User: The target is a GGDEF domain-containing protein from Sulfolobaceae, possibly just one domain of it. The site spans several strands, the loops around them and helical surface alongside, and the binder is an antibody Fv.

Target sequence: MDGIKAGLLKLKEITQDVKVFRFEDQYTLVGIAKVGCRDKSKIVDAVLDEVYKHGDEFNLTILLLTRDSFEKIKDSLGEDITERVLAGSEEVL

Starting design: VH: QVQLKQSGPGLVQPGGSLSITCTVSGFSLTARNVHWVRQSPGKGLEWLGVIYYNGGTRYNTPFTSRLSINKDNSKSQVFFKMNSLQSNDTAIYYCARDLNIDSYMFDYWGQGTLVTVSA VL: DIQMTQSPVILSVSPGERVSFSCRASQSVDYQLHWYQQRTNGSPRLLIKYVKRLQSGIPSRFSGSGSGTDFTLSINSVESEDIADYYCQQDDLYSATFGAGTKLELK

Structure prediction before any mutation:
Amino acid sequence: MDGIKAGLLKLKEITQDVKVFRFEDQYTLVGIAKVGCRDKSKIVDAVLDEVYKHGDEFNLTILLLTRDSFEKIKDSLGEDITERVLAGSEEVL
Amino acid sequence: QVQLKQSGPGLVQPGGSLSITCTVSGFSLTARNVHWVRQSPGKGLEWLGVIYYNGGTRYNTPFTSRLSINKDNSKSQVFFKMNSLQSNDTAIYYCARDLNIDSYMFDYWGQGTLVTVSA
Amino acid sequence: DIQMTQSPVILSVSPGERVSFSCRASQSVDYQLHWYQQRTNGSPRLLIKYVKRLQSGIPSRFSGSGSGTDFTLSINSVESEDIADYYCQQDDLYSATFGAGTKLELK
């Protein structure tokens, strides 16, 4: 989970709002902002650089969305675990 | 370990139908999407469609009228059916697992099914 | 509709050489560009995600780079097991589009 947290925190520095969702062993990092096409590549690069510093390999998707687009799809992304990740909590099942 | 195993090769008459079964193991069809991709000398690798973890489907536009993808979660089987085949549908057909429910990154592939359409 | 153009069609090399595979998109692609390896009689194998991120289990001699419309896969020291076809693929969240591939062969 350290890599996912690092990626989320990096994304939070760059975008207007952030979320992270989990479905089974799959994670989706969401950045909510208005961004240009070239800016999207730079943001994803920066986030993935942080994630991969930790050596963690999760099934990970990065979505950079407007608020409207996010609201349309958020219920299909799995469980919102943003607050748990930001709080530093890891749940072991 | 993750595996996708496909039913064997087929010979189809022009205008005929193709059915392929993809049997998966090492993961649940309720947790991952399964895609179909074909490979032909003329067009190379061509994405055909997907059945999502929740049962929804999406087909590549040229195939919407003749392609049907279904699954049986309890049997771990995905069923590919395509109608009205012609000679340019001769290809190797693959099923492939998506890495994430909201991506198009294919991390595991079946062995492929050679389909020949001949007069 | 994005078209993916790969060049050259064939690369002929000796073991130990560095090689690069070119992939060009007909319009700008964000970060959703992936690479696959396909050995003779094998199925495609996911090699690189998001331009430059190696899939788990892929040797570090592989690397990816690029932005905008131009992307490159590189092998810094080719091994005999790397003889295969290589494909780039664009992911637009609703479909996938592949390049025509580049064949890597021994001299």
């Amino acid at each position: 989970m350290d890599g996912i947290k690092a990626g989320l925190l990096k994304l939070k520095e760059i975008t207007q709002d952030v979320k992270v969702f989990r479905f089974e062993d799959q994670y989706t990092l969401v950045g909510i902002a208005k961004v240009g096409c070239r800016d999207k590549s730079k943001i994803v690069d920066a986030v993935l650089d942080e994630v991969y510093k930790h050596g963690d390999e999760f099934n990970l998707t990065i979505l950079l969305l407007t608020r409207d687009s996010f609201e349309k799809i958020k219920d299909s992304l799995g469980e919102d675990i943003t607050e748990r990740v930001l709080a530093g909590s890891e749940e072991v099942l | 370990q993750v595996q996708l195993k496909q039913s064997g090769p087929g010979l189809v008459q022009p205008g005929g139908s193709l059915s392929i079964t993809c049997t998966v193991s090492g993961f649940s069809l309720t947790a991952r999407n399964v895609h179909w991709v074909r490979q032909s000398p003329g067009k190379g690798l061509e994405w055909l469609g997907v059945i999502y973890y929740n049962g929804g489907t999406r087909y590549n536009t040229p195939f919407t009228s003749r392609l049907s993808i279904n699954k049986d979660n309890s049997k771990s089987q995905v069923f590919f059916k395509m109608n009205s085949l012609q000679s340019n549908d001769t290809a190797i057909y693959y099923c492939a697992r998506d890495l994430n429910i909201d991506s198009y990154m294919f991390d595991y592939w079946g062995q492929g099914t050679l389909v020949t359409v001949s007069a | 509709d994005i078209q993916m153009t790969q060049s050259p069609v064939i690369l002929s090399v000796s073991p130990g050489e560095r090689v690069s595979f070119s992939c060009r998109a007909s319009q700008s692609v964000d970060y959703q560009l992936h690479w696959y390896q396909q050995r003779t009689n094998g199925s495609p194998r996911l090699l690189i995600k998001y331009v430059k991120r190696l899939q788990s289990g892929i040797p570090s001699r592989f690397s990816g780079s690029g932005s905008g419309t131009d992307f490159t896969l590189s092998i810094n020291s080719v091994e005999s097991e790397d003889i295969a076809d290589y494909y780039c693929q664009q992911d637009d969240l609703y479909s996938a589009t592949f390049g025509a591939g580049t064949k890597l062969e021994l001299k």

How does the antibody sit on this site?

Model: All structures and outcomes here are computed by comparing predicted complexes, and none is measured. Numbering runs sequentially along each chain, without an antibody numbering scheme.

The heavy chain covers target F23 to T28, along with N59, T61 and L77. The light chain lies along the target helix bearing K40, V44, D45, L48 and D49, and also reaches E57, I62 and L63.

User: What does heavy-chain I101V, in CDR-H3, do?

Model: Predicted affinity falls. Like isoleucine, valine rests against target F23 and hydrogen-bonds to Q26 through its backbone. Being a carbon shorter, it may cover the aromatic ring less fully. Light-chain S56 also loses contact with target E57, so the cost may not be entirely local. The starting design stays.

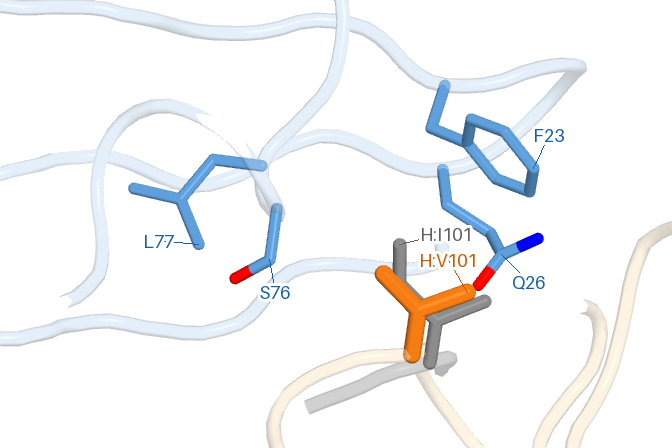
Heavy-chain I101V beside target F23, Q26, S76 and L77, with the old side chain gray, the new one orange and target residues blue. Throughout, dashed lines are the polar contacts of just the one model drawn; the text goes by what most predictions agree on, which may be fewer bonds.

User: And heavy-chain N100L/M105F, in the same loop?

Model: This candidate is expected to be a much weaker binder, and its position on the target becomes uncertain. Heavy-chain N100 lies against target Q26 and T61, hydrogen-bonding to T61 and the backbone of Y27. Leucine is similar in size but has no amide to make those bonds. Heavy-chain M105 only grazes target L60, and a rigid ring there might disturb the loop. Either change could be responsible.

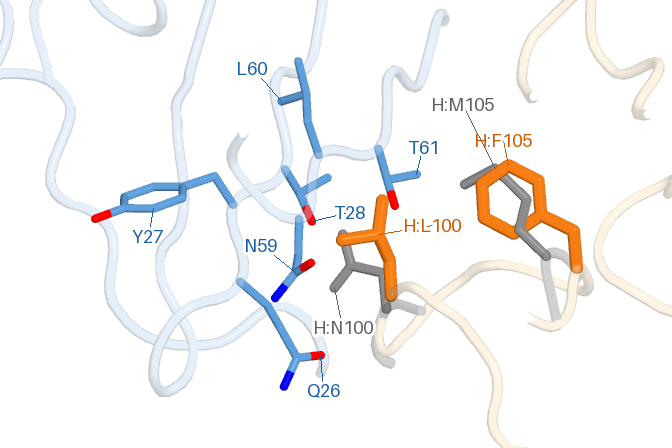
Heavy-chain N100L/M105F laid onto the earlier design's pose, near target Q26, Y27, L60 and T61.

User: What about light-chain L54F, in CDR-L2?

Model: It lowers predicted affinity. Neither leucine nor phenylalanine makes lasting contact with the target, so the contacts don't explain the loss. The larger ring might shift neighboring loop residues that do bind.

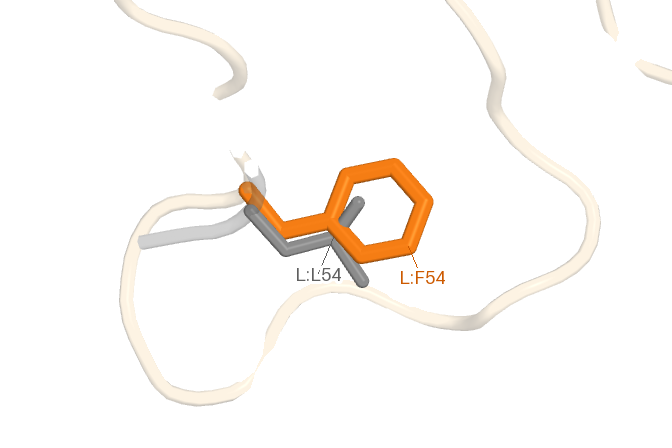
Light-chain L54F, with no target residue close enough to be drawn.

User: How does light-chain D30N/Y31L, in CDR-L1, fare?

Model: Predicted affinity falls sharply, and no reliable binding arrangement emerges. Light-chain D30 forms a salt bridge with target K40 and a backbone hydrogen bond to S41. Light-chain Y31 lies against target K40 and V44 and hydrogen-bonds to the backbone of I62. The pair removes both the negative charge and the hydroxyl-bearing ring, and this candidate cannot show which matters more.

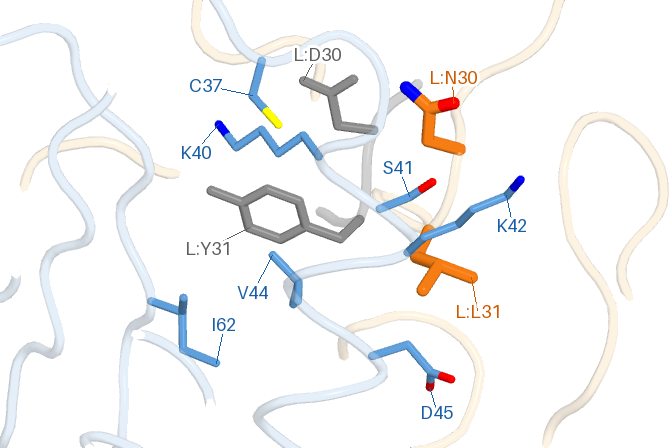
Light-chain D30N/Y31L near target K40, S41, V44 and I62.

User: What happens with light-chain S56E, in CDR-L2?

Model: A much weaker binder is expected, with no dependable placement on the target. The serine sits against target E57, which is next to D56. Glutamate would bring another negative charge to this acidic loop, so repulsion is a likely cause.

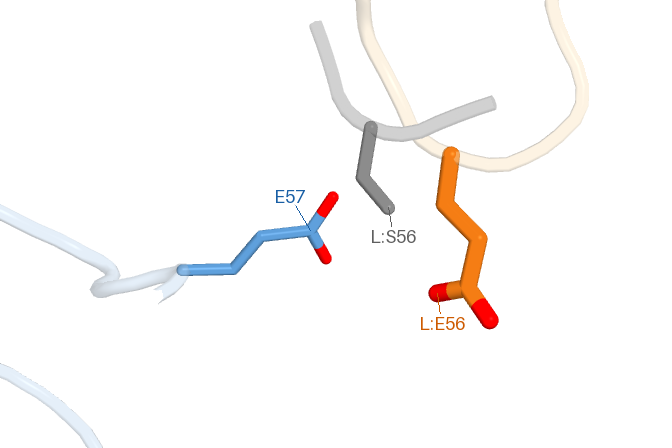
Light-chain S56E beside target E57.

User: And light-chain Y31D on its own?

Model: Predicted affinity drops steeply, and the bound position is again unclear. Aspartate might seem a good partner for target K40, but it is probably too short to replace tyrosine's hydrogen bond to the I62 backbone, and it offers V44 little nonpolar surface. As a single change, it shows this position matters in itself. The starting design is still the best design so far.

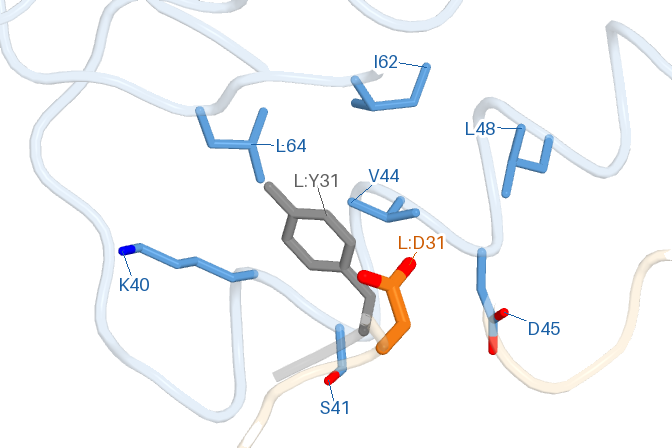
Light-chain Y31D laid onto the earlier design's pose, near target K40, V44, I62 and L64.

User: What does light-chain V51I, in CDR-L2, do?

Model: Predicted affinity rises substantially. Neither valine nor isoleucine touches the target consistently, so no direct contact accounts for the gain. The position lies between light-chain Y50 and K52, which both meet the target, and the extra carbon may help settle their loop. V51I is carried forward in the best design so far.

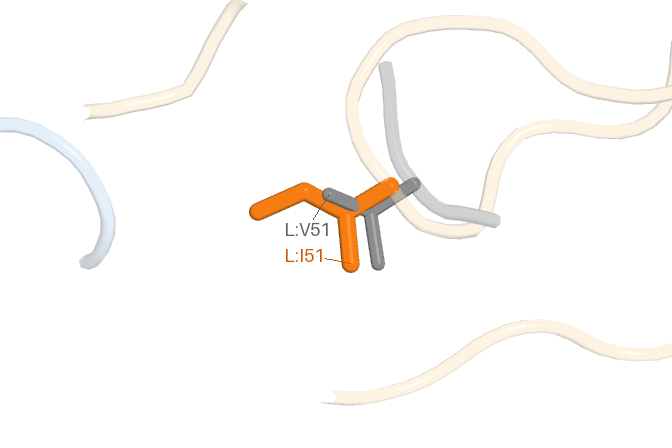
Light-chain V51I, with no target residue near enough to be shown.

User: How about light-chain L93A, in CDR-L3?

Model: The candidate is expected to bind far more weakly, and it cannot be placed with confidence. The leucine nestles against target L63. Alanine's methyl group probably cannot reach that far, which would leave this hydrophobic spot uncovered.

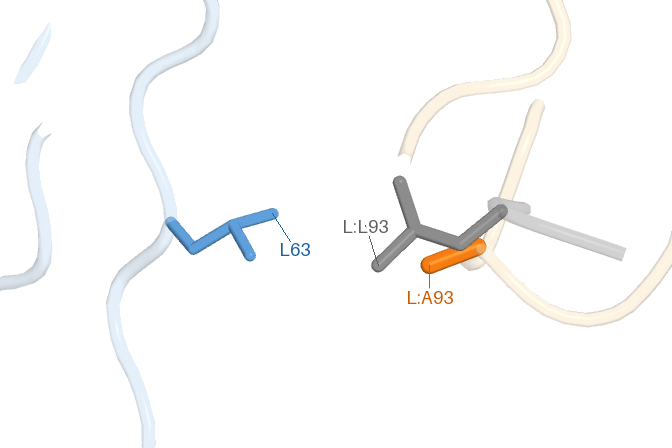
Light-chain L93A beside target L63.

User: What comes of combining heavy-chain N100L/I101V?

Model: Predicted affinity falls a long way, leaving no trustworthy bound structure. In the best design so far, heavy-chain N100 hydrogen-bonds to target T61 and the backbones of Y27 and N59, while heavy-chain I101 covers F23. Valine alone was a milder setback in the starting design, and both candidates containing N100L fare very poorly. That casts suspicion on the leucine, although it is never tested alone.

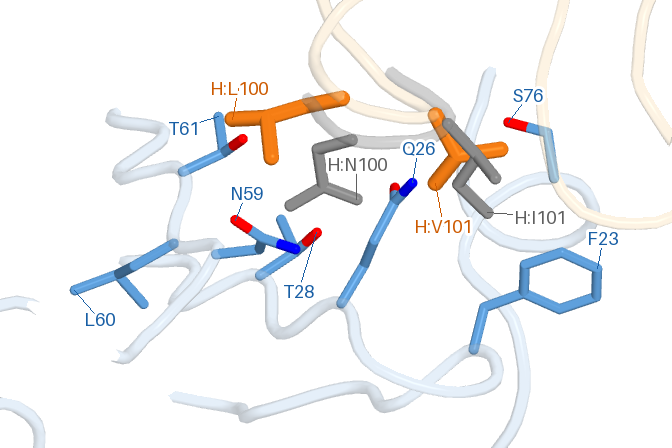
Heavy-chain N100L/I101V near target F23, Q26, N59 and T61.

User: And heavy-chain R32K with light-chain K52V?

Model: Together they make a much weaker predicted binder whose placement is uncertain. Heavy-chain R32, in CDR-H1, forms a salt bridge with target D25 and a hydrogen bond to Q26. Lysine keeps the charge but lacks arginine's broad hydrogen-bonding head. Light-chain K52 pairs with target D45, which valine cannot do. With both sides of the interface changed, the blame cannot be divided.

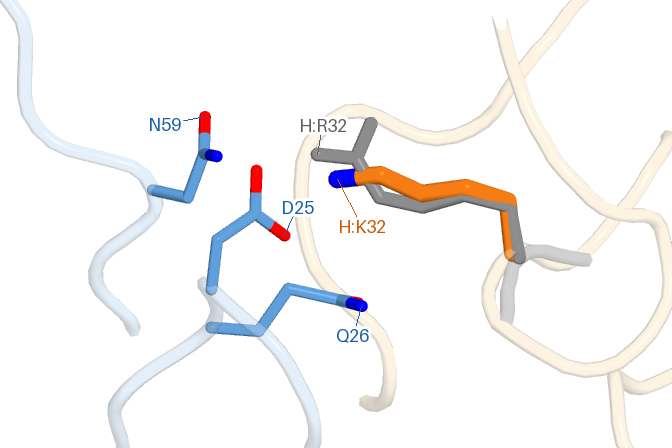
Heavy-chain R32K laid onto the earlier design's pose, near target D25, Q26 and N59.

User: What about heavy-chain R32Y/D102W?

Model: There is a large fall in predicted affinity, and no clear binding mode. Tyrosine gives up the charge that pairs with target D25. Heavy-chain D102, in CDR-H3, hydrogen-bonds to target T28 and T61 while touching L77. Tryptophan cannot accept those bonds as a carboxylate does, and may be too bulky. Both changes are plausible causes.

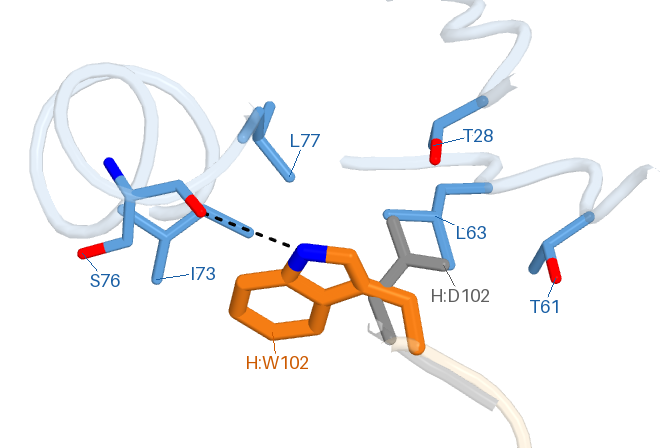
Heavy-chain D102W near target T28, T61, L63 and L77.

User: How does heavy-chain A31S/L99F, in CDR-H1 and CDR-H3, compare?

Model: It is expected to be a far weaker binder. Serine keeps alanine's backbone hydrogen bond to target Q26 and turns a simple contact with E24 into a hydrogen bond. Phenylalanine touches target N59, as leucine does. The losses appear elsewhere: heavy-chain N100 no longer bonds to the target N59 backbone, light-chain K49 loses its hydrogen bond to target Y52, and light-chain R53 loses close packing with target D49. The pair may nudge the whole antibody, costing more than the new bond provides.

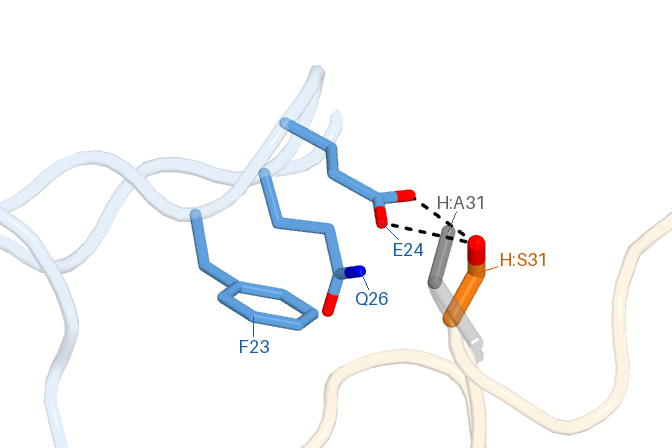
Heavy-chain A31S beside target F23, E24 and Q26.

User: What does heavy-chain S103Q, in CDR-H3, do?

Model: Predicted affinity drops heavily, and the complex has no reliable arrangement. The serine only brushes target T61, but that need not mean there is room to spare. A longer side chain could crowd the place where heavy-chain N100 and D102 make their hydrogen bonds.

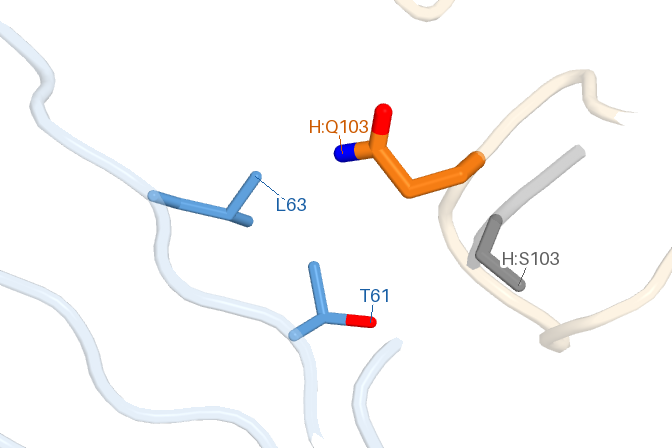
Heavy-chain S103Q near target T61 and L63.

User: And heavy-chain S103T?

Model: This too is expected to be a much weaker binder. Threonine makes fuller contact with target T61, but heavy-chain N100 loses its bond to the Y27 backbone, and heavy-chain A31 and L99 lose contact with target E24 and N59, respectively. Alongside the glutamine result, this suggests that even one added methyl group displaces the neighbors. Serine stays.

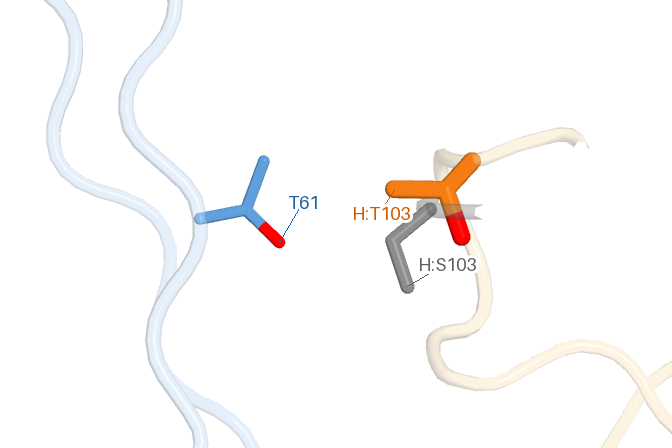
Heavy-chain S103T beside target T61.

User: What happens with light-chain R53Y, in CDR-L2?

Model: Predicted affinity rises. The arginine forms salt bridges with target D45 and D49, hydrogen-bonds to the D45 backbone and lies against L48, D49 and Y52. Tyrosine keeps that packing and the backbone bond, and hydrogen-bonds to D49. Meanwhile, light-chain K52 switches its salt bridge from target D45 to D49. The ring may suit the surface of L48 and Y52 well enough to outweigh the lost charge. R53Y joins V51I in the best design so far.

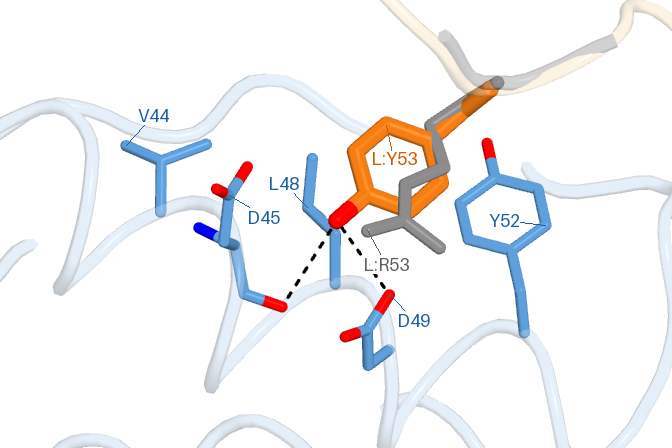
Light-chain R53Y near target D45, L48, D49 and Y52.

User: And light-chain D30E/S56H?

Model: The candidate is expected to be a stronger binder, and both changes are kept. The longer glutamate preserves the salt bridge with target K40 and also reaches C37. Histidine retains serine's contacts with target D56 and E57 and adds a hydrogen bond to D56. A hydrogen-bond donor without negative charge plausibly suits this acidic loop, in keeping with the poor result for S56E. Neither change is tested alone, so the credit belongs to the pair.

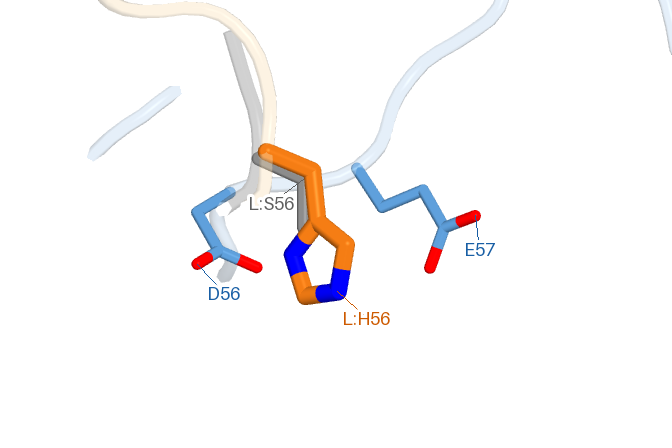
Light-chain S56H beside target D56 and E57.

User: What does heavy-chain N100G do?

Model: Predicted affinity falls. Glycine hardly reaches target Q26 and T61, and asparagine's hydrogen bonds to Y27, N59 and T61 disappear. Heavy-chain D102 also loses its bonds to target T28 and T61, suggesting that asparagine helps position the loop. In partial exchange, heavy-chain Y53 bonds to the target S76 backbone and heavy-chain S103 settles against T61. The asparagine stays.

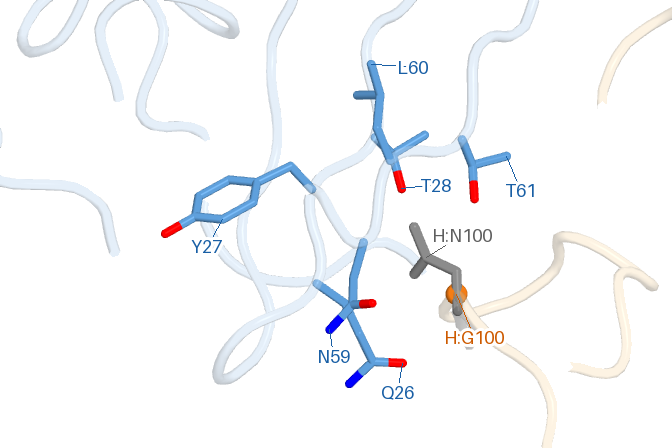
Heavy-chain N100G near target Q26, Y27, T28, N59 and T61.

User: Which design is best overall?

Model: It is the one with light-chain D30E/V51I/R53Y/S56H and an unchanged heavy chain. It is expected to be a much stronger binder than the starting design, and its interface is predicted with confidence.

Final design: VH: QVQLKQSGPGLVQPGGSLSITCTVSGFSLTARNVHWVRQSPGKGLEWLGVIYYNGGTRYNTPFTSRLSINKDNSKSQVFFKMNSLQSNDTAIYYCARDLNIDSYMFDYWGQGTLVTVSA VL: DIQMTQSPVILSVSPGERVSFSCRASQSVEYQLHWYQQRTNGSPRLLIKYIKYLQHGIPSRFSGSGSGTDFTLSINSVESEDIADYYCQQDDLYSATFGAGTKLELK

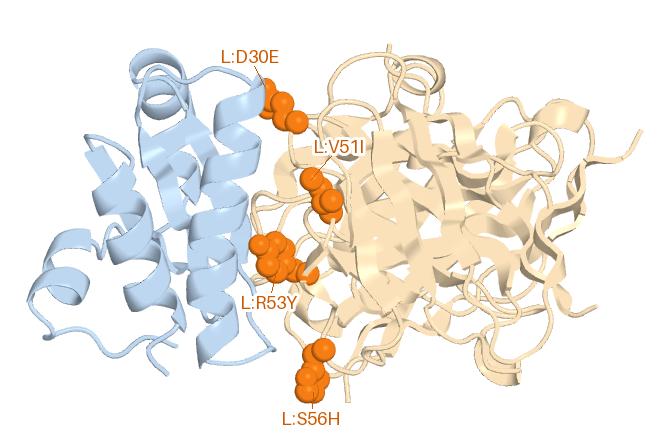
The whole final complex, with the target pale blue, the binder pale orange and the side chains that differ from the start as orange spheres.

User: So what does this target want from a binder?

Model: On the heavy chain, the predictions favor a close, polar fit to the target's strands: N100 and D102 hydrogen-bonding around target Y27, T28, N59 and T61, isoleucine at 101 against target F23, and a small serine at 103. Heavy-chain R32 supplies a positive charge for target D25, though it is only changed in pairs.

On the light chain, they favor tyrosine at 31 against target K40, V44, I62 and L64, tyrosine at 53 against target L48 and Y52, and leucine at 93 against target L63. Light-chain Y50, never varied, also meets target L48 and I62. Around these, light-chain E30 pairs with target K40, K52 with target D49, and H56 with target D56. Isoleucine is favored at light-chain 51 despite making no steady contact.

The predictions argue against enlarging heavy-chain S103 or light-chain L54, trimming heavy-chain I101 or light-chain Y31 and L93, removing the amide of heavy-chain N100, and placing a negative charge beside target D56 and E57. A new contact is a poor trade when it comes with the loss of existing hydrogen bonds nearby.